# A nanobody against the helical face of a RovC-like domain

The surface this nanobody covers is mostly helical, mixing hydrophobic and charged side chains, and it ends in a short C-terminal loop. It belongs to a T6SS transcription factor RovC-like DNA binding domain-containing protein from Alphaproteobacteria. Every structure and binding effect described here is computed rather than measured.

Target sequence: MADQIAEDFADVPPKNDFVTDYDRQHLKLYARLLDAEADGAPLAEIVKVLFGIDAENEPERAQRLHAGHLGRARWMTENGYRSLIAG

Starting nanobody: EVQLLESGGGEVQPGGSLRLSCAASGFTVPPIFSSWYRQAPGKQREWVSVITLGGGTRYAESVKGRFTISRDNAKNTLYLQMSSLRAEDTAVYYCAKVTEDGSIVNLYWGQGTLVTVKP

Predicted complex (target, then binder):
């Protein structure tokens, strides 16, 4: 299974006006979330595949993880260019 | 050396169409995000569209239904098909690509191509 579960993910990524170290470490996750949204995948499948979370066992955490990370993924594609140049 | 070169800009009448291209070279890993941005004179650069690693596409609300992002991986080329163009679409259009290679994240920009929609 993915090592991401072994690391204590924040349920919501840090929300800054710049790209954080958390963001840099999770860009592939963000891309996969955006792809899953474009494909219309249901939340339960997304969180199981990408986070290893069973939405029936942890429905509130599944919703927060998905919404927080998807929101950050969208912010990254729309605004994050300013911070990526810096490093 | 990574290079991104936009082309296809020009002058059009309102309601017209243009296809922008972004030819890429020098990448050692596939880009995670490939995007179009635009910047009108005196304004901040704004996001237009993105195509993601798995081929998913997203669009700014102001262009949804009028613009289509696509790519040809064999030619290393990103496209933006623009239709139903309006005066407010006048801007320099930039392609941007993000890569991740191990722990290193890079953002690359082209030099831009000008689109002018006559009032």
């Amino acid at each position: 299974m993915a090592d991401q579960i072994a690391e204590d993910f924040a349920d919501v990524p840090p929300k800054n006006d710049f790209v954080t170290d958390y963001d840099r470490q999770h860009l592939k996750l963000y891309a996969r979330l955006l792809d899953a949204e474009a494909d219309g995948a249901p939340l339960a499948e997304i969180v199981k595949v990408l986070f290893g979370i069973d939405a029936e066992n942890e429905p509130e955490r599944a919703q927060r993880l998905h919404a927080g990370h998807l929101g950050r993924a969208r912010w990254m594609t729309e605004n994050g260019y300013r911070s990526l140049i810096a490093g | 050396e990574v290079q991104l070169l936009e082309s296809g800009g020009g002058e059009v009448q309102p309601g017209g169409s243009l296809r922008l291209s972004c030819a890429a070279s020098g990448f050692t890993v596939p880009p995670i995000f490939s995007s179009w941005y635009r910047q009108a004179p005196g304004k901040q650069r704004e996001w237009v569209s993105v195509i993601t690693l798995g081929g998913g596409t997203r669009y700014a609300e102001s262009v949804k239904g009028r613009f289509t992002i696509s790519r040809d991986n064999a030619k290393n080329t990103l496209y933006l098909q623009m239709s139903s163009l309006r005066a407010e679409d006048t801007a320099v259009y930039y392609c941007a690509k993000v890569t991740e290679d191990g722990s290193i994240v890079n953002l690359y920009w082209g030099q831009g191509t000008l689109v002018t929609v006559k009032p």

Numbering is sequential along each chain and follows no antibody scheme. The binder meets the target with its three variable loops, CDR1, CDR2 and CDR3, and with part of its framework. Each trial swaps binder residues in the current lead, the best design so far, and is judged against it.

## CDR3 and the edge of CDR2

Trial 1 makes the swap Leu107→Val in CDR3, where leucine rests against target Tyr81 and Leu84. Predicted binding is essentially unchanged, and leucine stays. Valine keeps only the Leu84 contact, which suggests that reaching Tyr81 from here matters little.

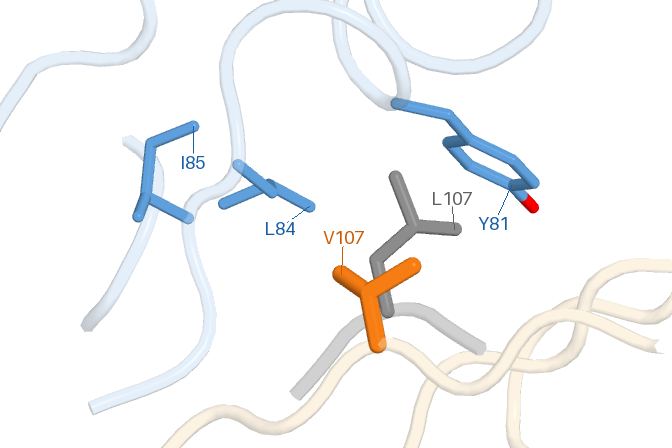
Leu107→Val, with the old side chain in gray, the new one in orange, and target Tyr81, Leu84 and Ile85 in blue. These views use one predicted model apiece and draw its polar contacts as dashes; the description keeps to bonds found in a majority of the models.

Trial 2 tries Arg58→Ala in CDR2. The arginine forms salt bridges with target Glu37 and Glu78 while lying against the like-charged Arg74. The result is a large predicted loss, and the binder can no longer be placed reliably. A lone methyl group probably offers too little to replace the long side chain's interactions.

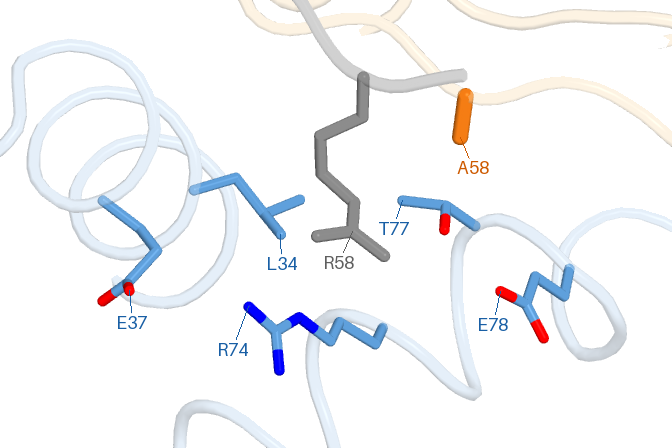
Arg58→Ala beside target Glu37, Arg74 and Glu78.

Trial 3 pairs Arg58→Asn, at that salt-bridging position, with Val105→Ala in CDR3, where valine sits against target Arg24, Leu27 and Leu84. The design is a poorer predicted binder. Asparagine only grazes target Arg74, and alanine hardly reaches Leu27 and Leu84. Both shorter side chains give up contact, so either could be responsible.

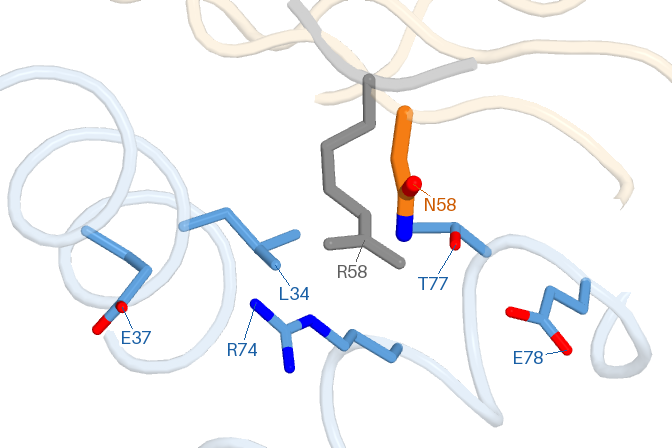
Arg58→Asn beside target Glu37, Arg74 and Glu78.

## The target helix from Arg24 to Ala38

Trial 4 combines Phe33→Ile in CDR1 with Gly56→Arg in CDR2. The phenylalanine lies against target Ala31 and Thr77, and the glycine backbone hydrogen-bonds to target Asp35. A large predicted loss follows, with no trustworthy model of the complex. Removing the ring could leave a gap, or arginine could crowd the CDR2 turn, but the trial cannot separate these effects.

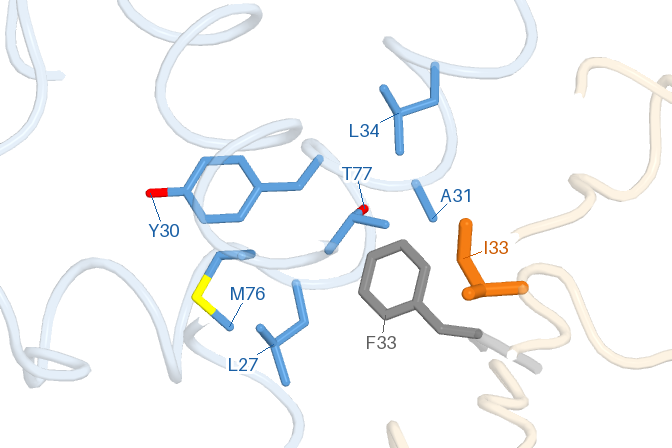
Phe33→Ile among target Leu27, Ala31, Leu34 and Thr77.

Trial 5 makes Arg58→Asp and Glu100→Trp. The arginine bridges target Glu37 and Glu78, while the CDR3 glutamate only brushes target Arg24, Leu27 and Lys28. This is a far poorer predicted binder, and its position on the target is uncertain. Aspartate may be repelled by the target glutamates, though the bulky tryptophan could also contribute.

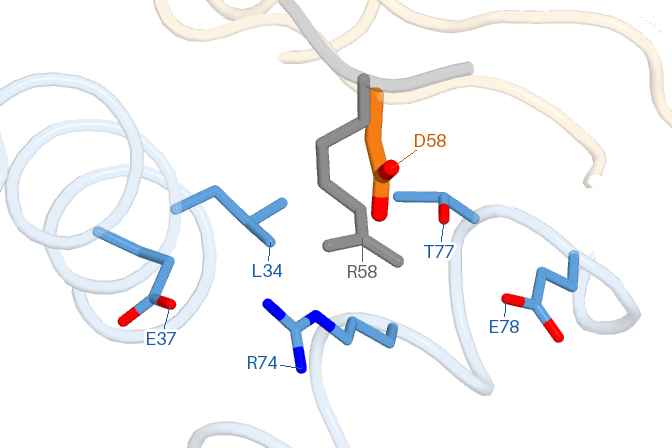
Arg58→Asp near target Glu37, Arg74 and Glu78.

Trial 6 changes that lightly engaged glutamate alone, with Glu100→Gln. The prediction stays about level, so the starting design remains the current lead. Glutamine hydrogen-bonds to the backbone of target Arg24. A new bond can bring little, perhaps because it merely replaces one with water.

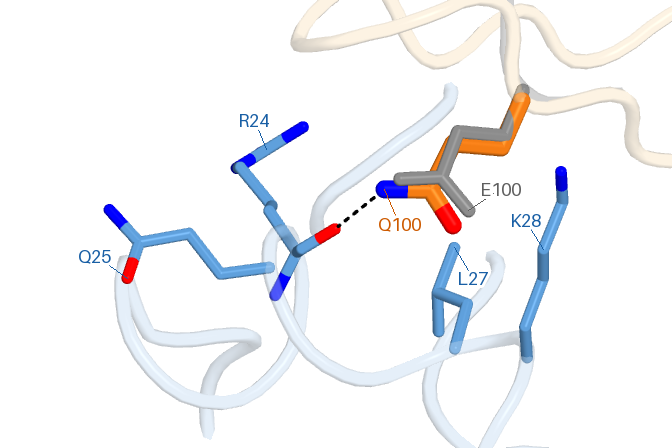
Glu100→Gln beside target Arg24, Leu27 and Lys28.

Trial 7 joins Arg58→Tyr, again replacing the partner of target Glu37 and Glu78, with Asn106→Thr, at a CDR3 position with no steady contact. The pair gives a predicted gain and enters the current lead. Tyrosine lies against target Leu34, Ala38 and Arg74 and hydrogen-bonds to the backbones of Leu34 and Ala38. Threonine skims target Ile85, Ala86 and Gly87. Elsewhere, binder Phe33 gains contact with target Leu34, and binder Glu100 forms a salt bridge with target Lys28.

A neutral ring tipped with a hydroxyl plausibly suits this mixed patch, supplying surface contact and hydrogen bonding without repelling target Arg74. Still, the swaps arrive together, and neither can take sole credit.

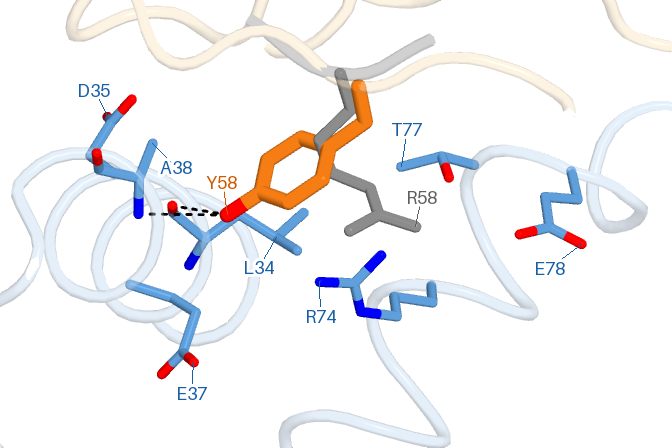
Arg58→Tyr among target Leu34, Glu37, Ala38 and Arg74.

Trial 8 repeats Glu100→Gln, now that the glutamate pairs with target Lys28. Again there is no clear predicted change, and glutamate stays. Glutamine trades the salt bridge for a hydrogen bond to the backbone of target Arg24, so the two interactions seem similar in value.

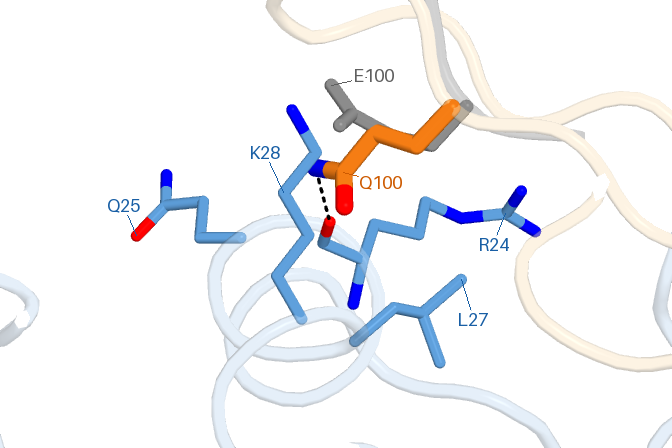
Glu100→Gln near target Arg24, Gln25 and Lys28.

Trial 9 tries Tyr58→Lys, replacing the ring that meets target Leu34, Ala38 and Arg74. The predicted loss is large, and no dependable binding arrangement emerges. Despite the nearby target glutamates, positive charge alone appears insufficient. Tyrosine and arginine both have broad, flat groups, which may be what this site accommodates best.

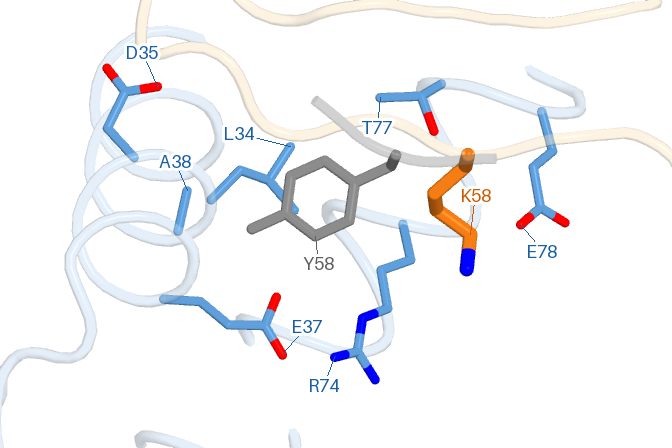
Tyr58→Lys among target Leu34, Glu37, Ala38 and Arg74.

## The hydrophobic patch and its polar rim

Trial 10 makes Val98→Ile in CDR3, where valine touches target Leu84. The design is a better predicted binder and becomes the current lead. Isoleucine touches the same residue, so the contacts alone do not explain the gain. Its extra carbon may fill the space beside that leucine more snugly.

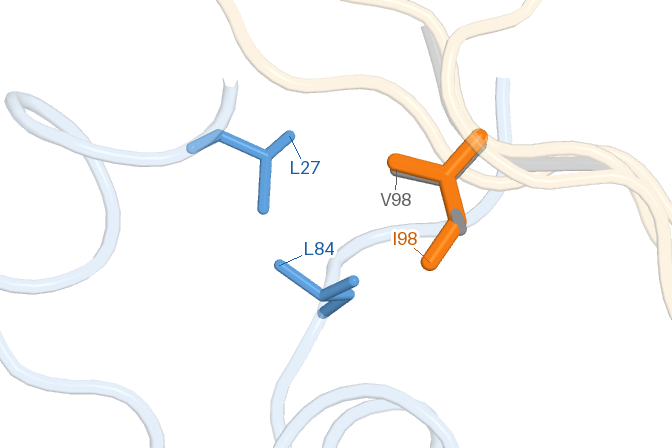
Val98→Ile beside target Leu27 and Leu84.

Trial 11 combines Phe33→Arg with Gly56→His. The ring now contacts target Leu27, Ala31, Leu34 and Thr77, and the glycine backbone still bonds to target Asp35. Together they bring a large predicted loss and leave the binder's placement unresolved. Burying a charge among mostly nonpolar residues is usually costly, but histidine in the turn could be just as disruptive.

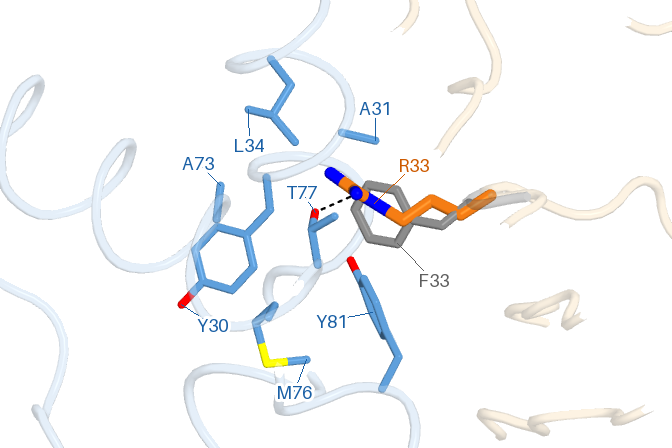
Phe33→Arg among target Tyr30, Ala31, Leu34 and Thr77.

Trial 12 tests Thr52→Lys in CDR2. Threonine leans on target Leu34 and hydrogen-bonds to Asp35. The variant is a much poorer predicted binder, with no reliable structure to inspect. Although lysine could in principle pair with the aspartate, it is probably too long for a space that fits threonine.

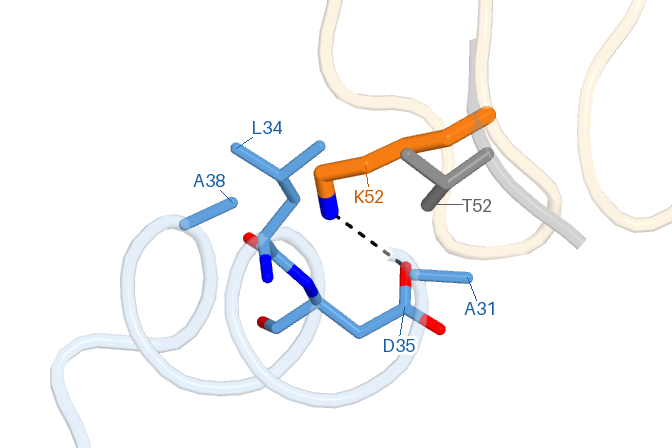
Thr52→Lys near target Ala31, Leu34 and Asp35.

Trial 13 makes Val105→His, where valine nestles among target Arg24, Leu27 and Leu84. The outcome is a large predicted loss. Histidine keeps Arg24 and Leu27 and adds a hydrogen bond to the Arg24 backbone, while binder Trp47 picks up target Thr77. However, the contact with target Leu84 disappears. A compact hydrophobic fit between the target leucines seems to be worth more than these additions.

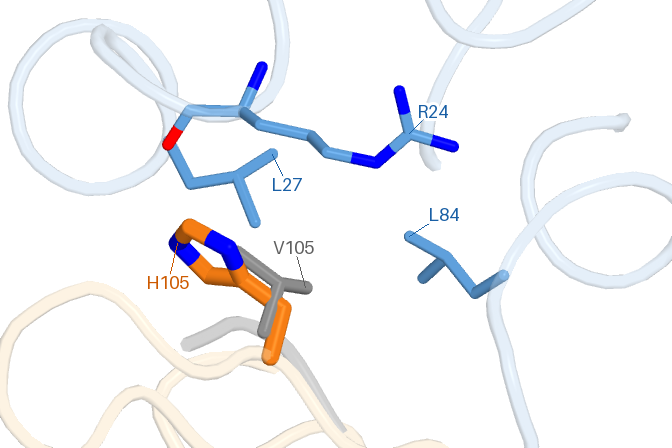
Val105→His among target Arg24, Leu27 and Leu84.

Trial 14 tries Ile32→Trp in CDR1, where isoleucine lies against target Leu27 and Lys28. This too is a far poorer predicted binder. Tryptophan retains only Lys28, and binder Tyr58 loses contact with target Arg74. The larger ring may shift the binder enough to disturb another part of the interface.

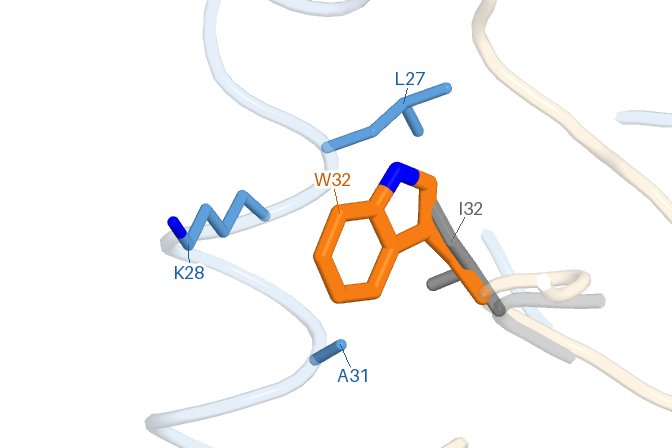
Ile32→Trp beside target Leu27, Lys28 and Ala31.

## The CDR2 turn and the target's C-terminal loop

Trial 15 makes Leu53→Tyr, at a CDR2 position that only grazes target Asp35. Predicted binding holds about steady, and leucine stays. Tyrosine makes the same faint contact, suggesting that this side chain lies mostly outside the interface.

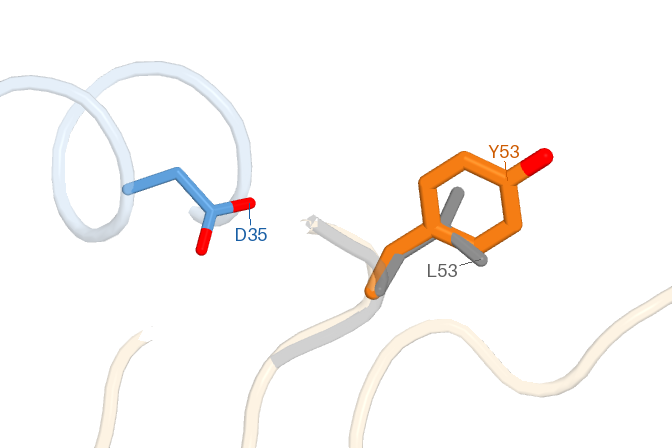
Leu53→Tyr near target Asp35.

Trial 16 returns to Leu107→Val. In the current lead, leucine touches target Tyr81 and Leu84, and its backbone hydrogen-bonds to that of target Gly87. This time the swap yields a predicted gain and is carried forward. Valine gives up Tyr81, rests against target Leu84 and Ala86, and makes backbone-to-backbone hydrogen bonds with Ile85 and Gly87.

Valine favors an extended backbone, which may help CDR3 pair with the target's tail. The same swap makes no difference in trial 1, so its value appears to depend on one or more of the swaps adopted since.

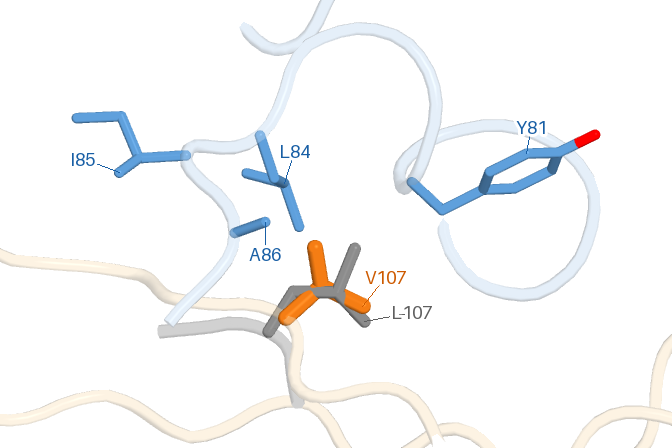
Leu107→Val beside target Tyr81, Leu84, Ile85 and Ala86.

Trial 17 tests Gly56→Val, replacing the glycine whose backbone bonds to target Asp35. The predicted loss is large, and the complex cannot be modelled with confidence. Glycine takes little room and allows backbone angles that other residues resist, and the turn probably needs one or both properties. That would also fit the paired trials that put arginine or histidine here.

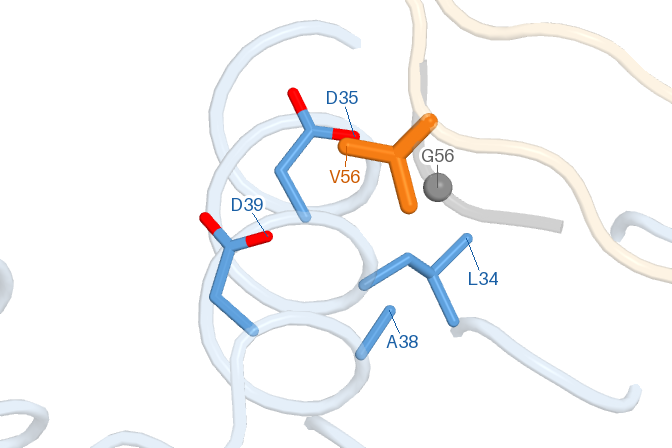
Gly56→Val near target Leu34, Asp35, Ala38 and Asp39.

## The interface as a whole

The best design is the one from trial 16, carrying Arg58→Tyr, Val98→Ile, Asn106→Thr and Leu107→Val. It is a far better predicted binder than the start, and its interface is modelled with confidence.

Final nanobody: EVQLLESGGGEVQPGGSLRLSCAASGFTVPPIFSSWYRQAPGKQREWVSVITLGGGTYYAESVKGRFTISRDNAKNTLYLQMSSLRAEDTAVYYCAKITEDGSIVTVYWGQGTLVTVKP

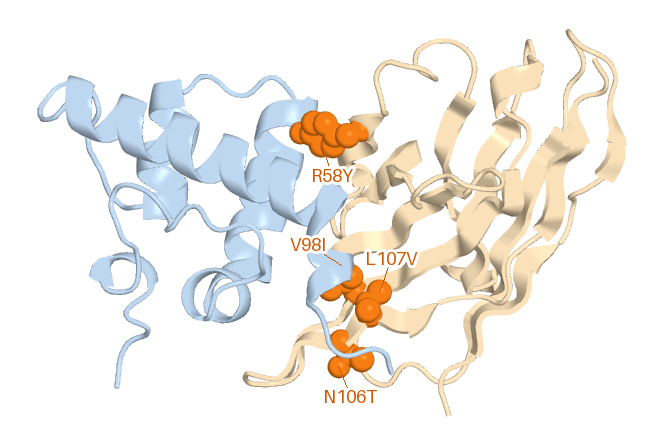
The final complex, with the target in pale blue, the binder in pale orange, and side chains that differ from the start as orange spheres.

The predictions favor closely fitted hydrophobic side chains over target Leu27, Ala31, Leu34 and Leu84. On the binder, that means branched aliphatic residues at Ile32, Ile98 and Val105, and probably the ring of Phe33, although it is never swapped alone. Binder framework residues Tyr37, Arg45, Trp47 and Trp109 cover target Thr77, Glu78 and Tyr81, but their importance is untested.

Around target Asp35, the predictions favor a compact CDR2 turn with Thr52 and Gly56, flanked by a broad, hydrogen-bonding side chain in Tyr58. Along the target's tail, they favor backbone pairing through binder Val107, in a design that also carries Thr106. Binder positions 53 and 100 have some freedom, accepting tyrosine and glutamine respectively.

The swaps to avoid, by these predictions, are those that put bulk at binder positions 32, 52 or 56, histidine at 105, or alanine or lysine at 58. On this surface, a complementary charge or an extra hydrogen bond is not expected to make up for a poor fit.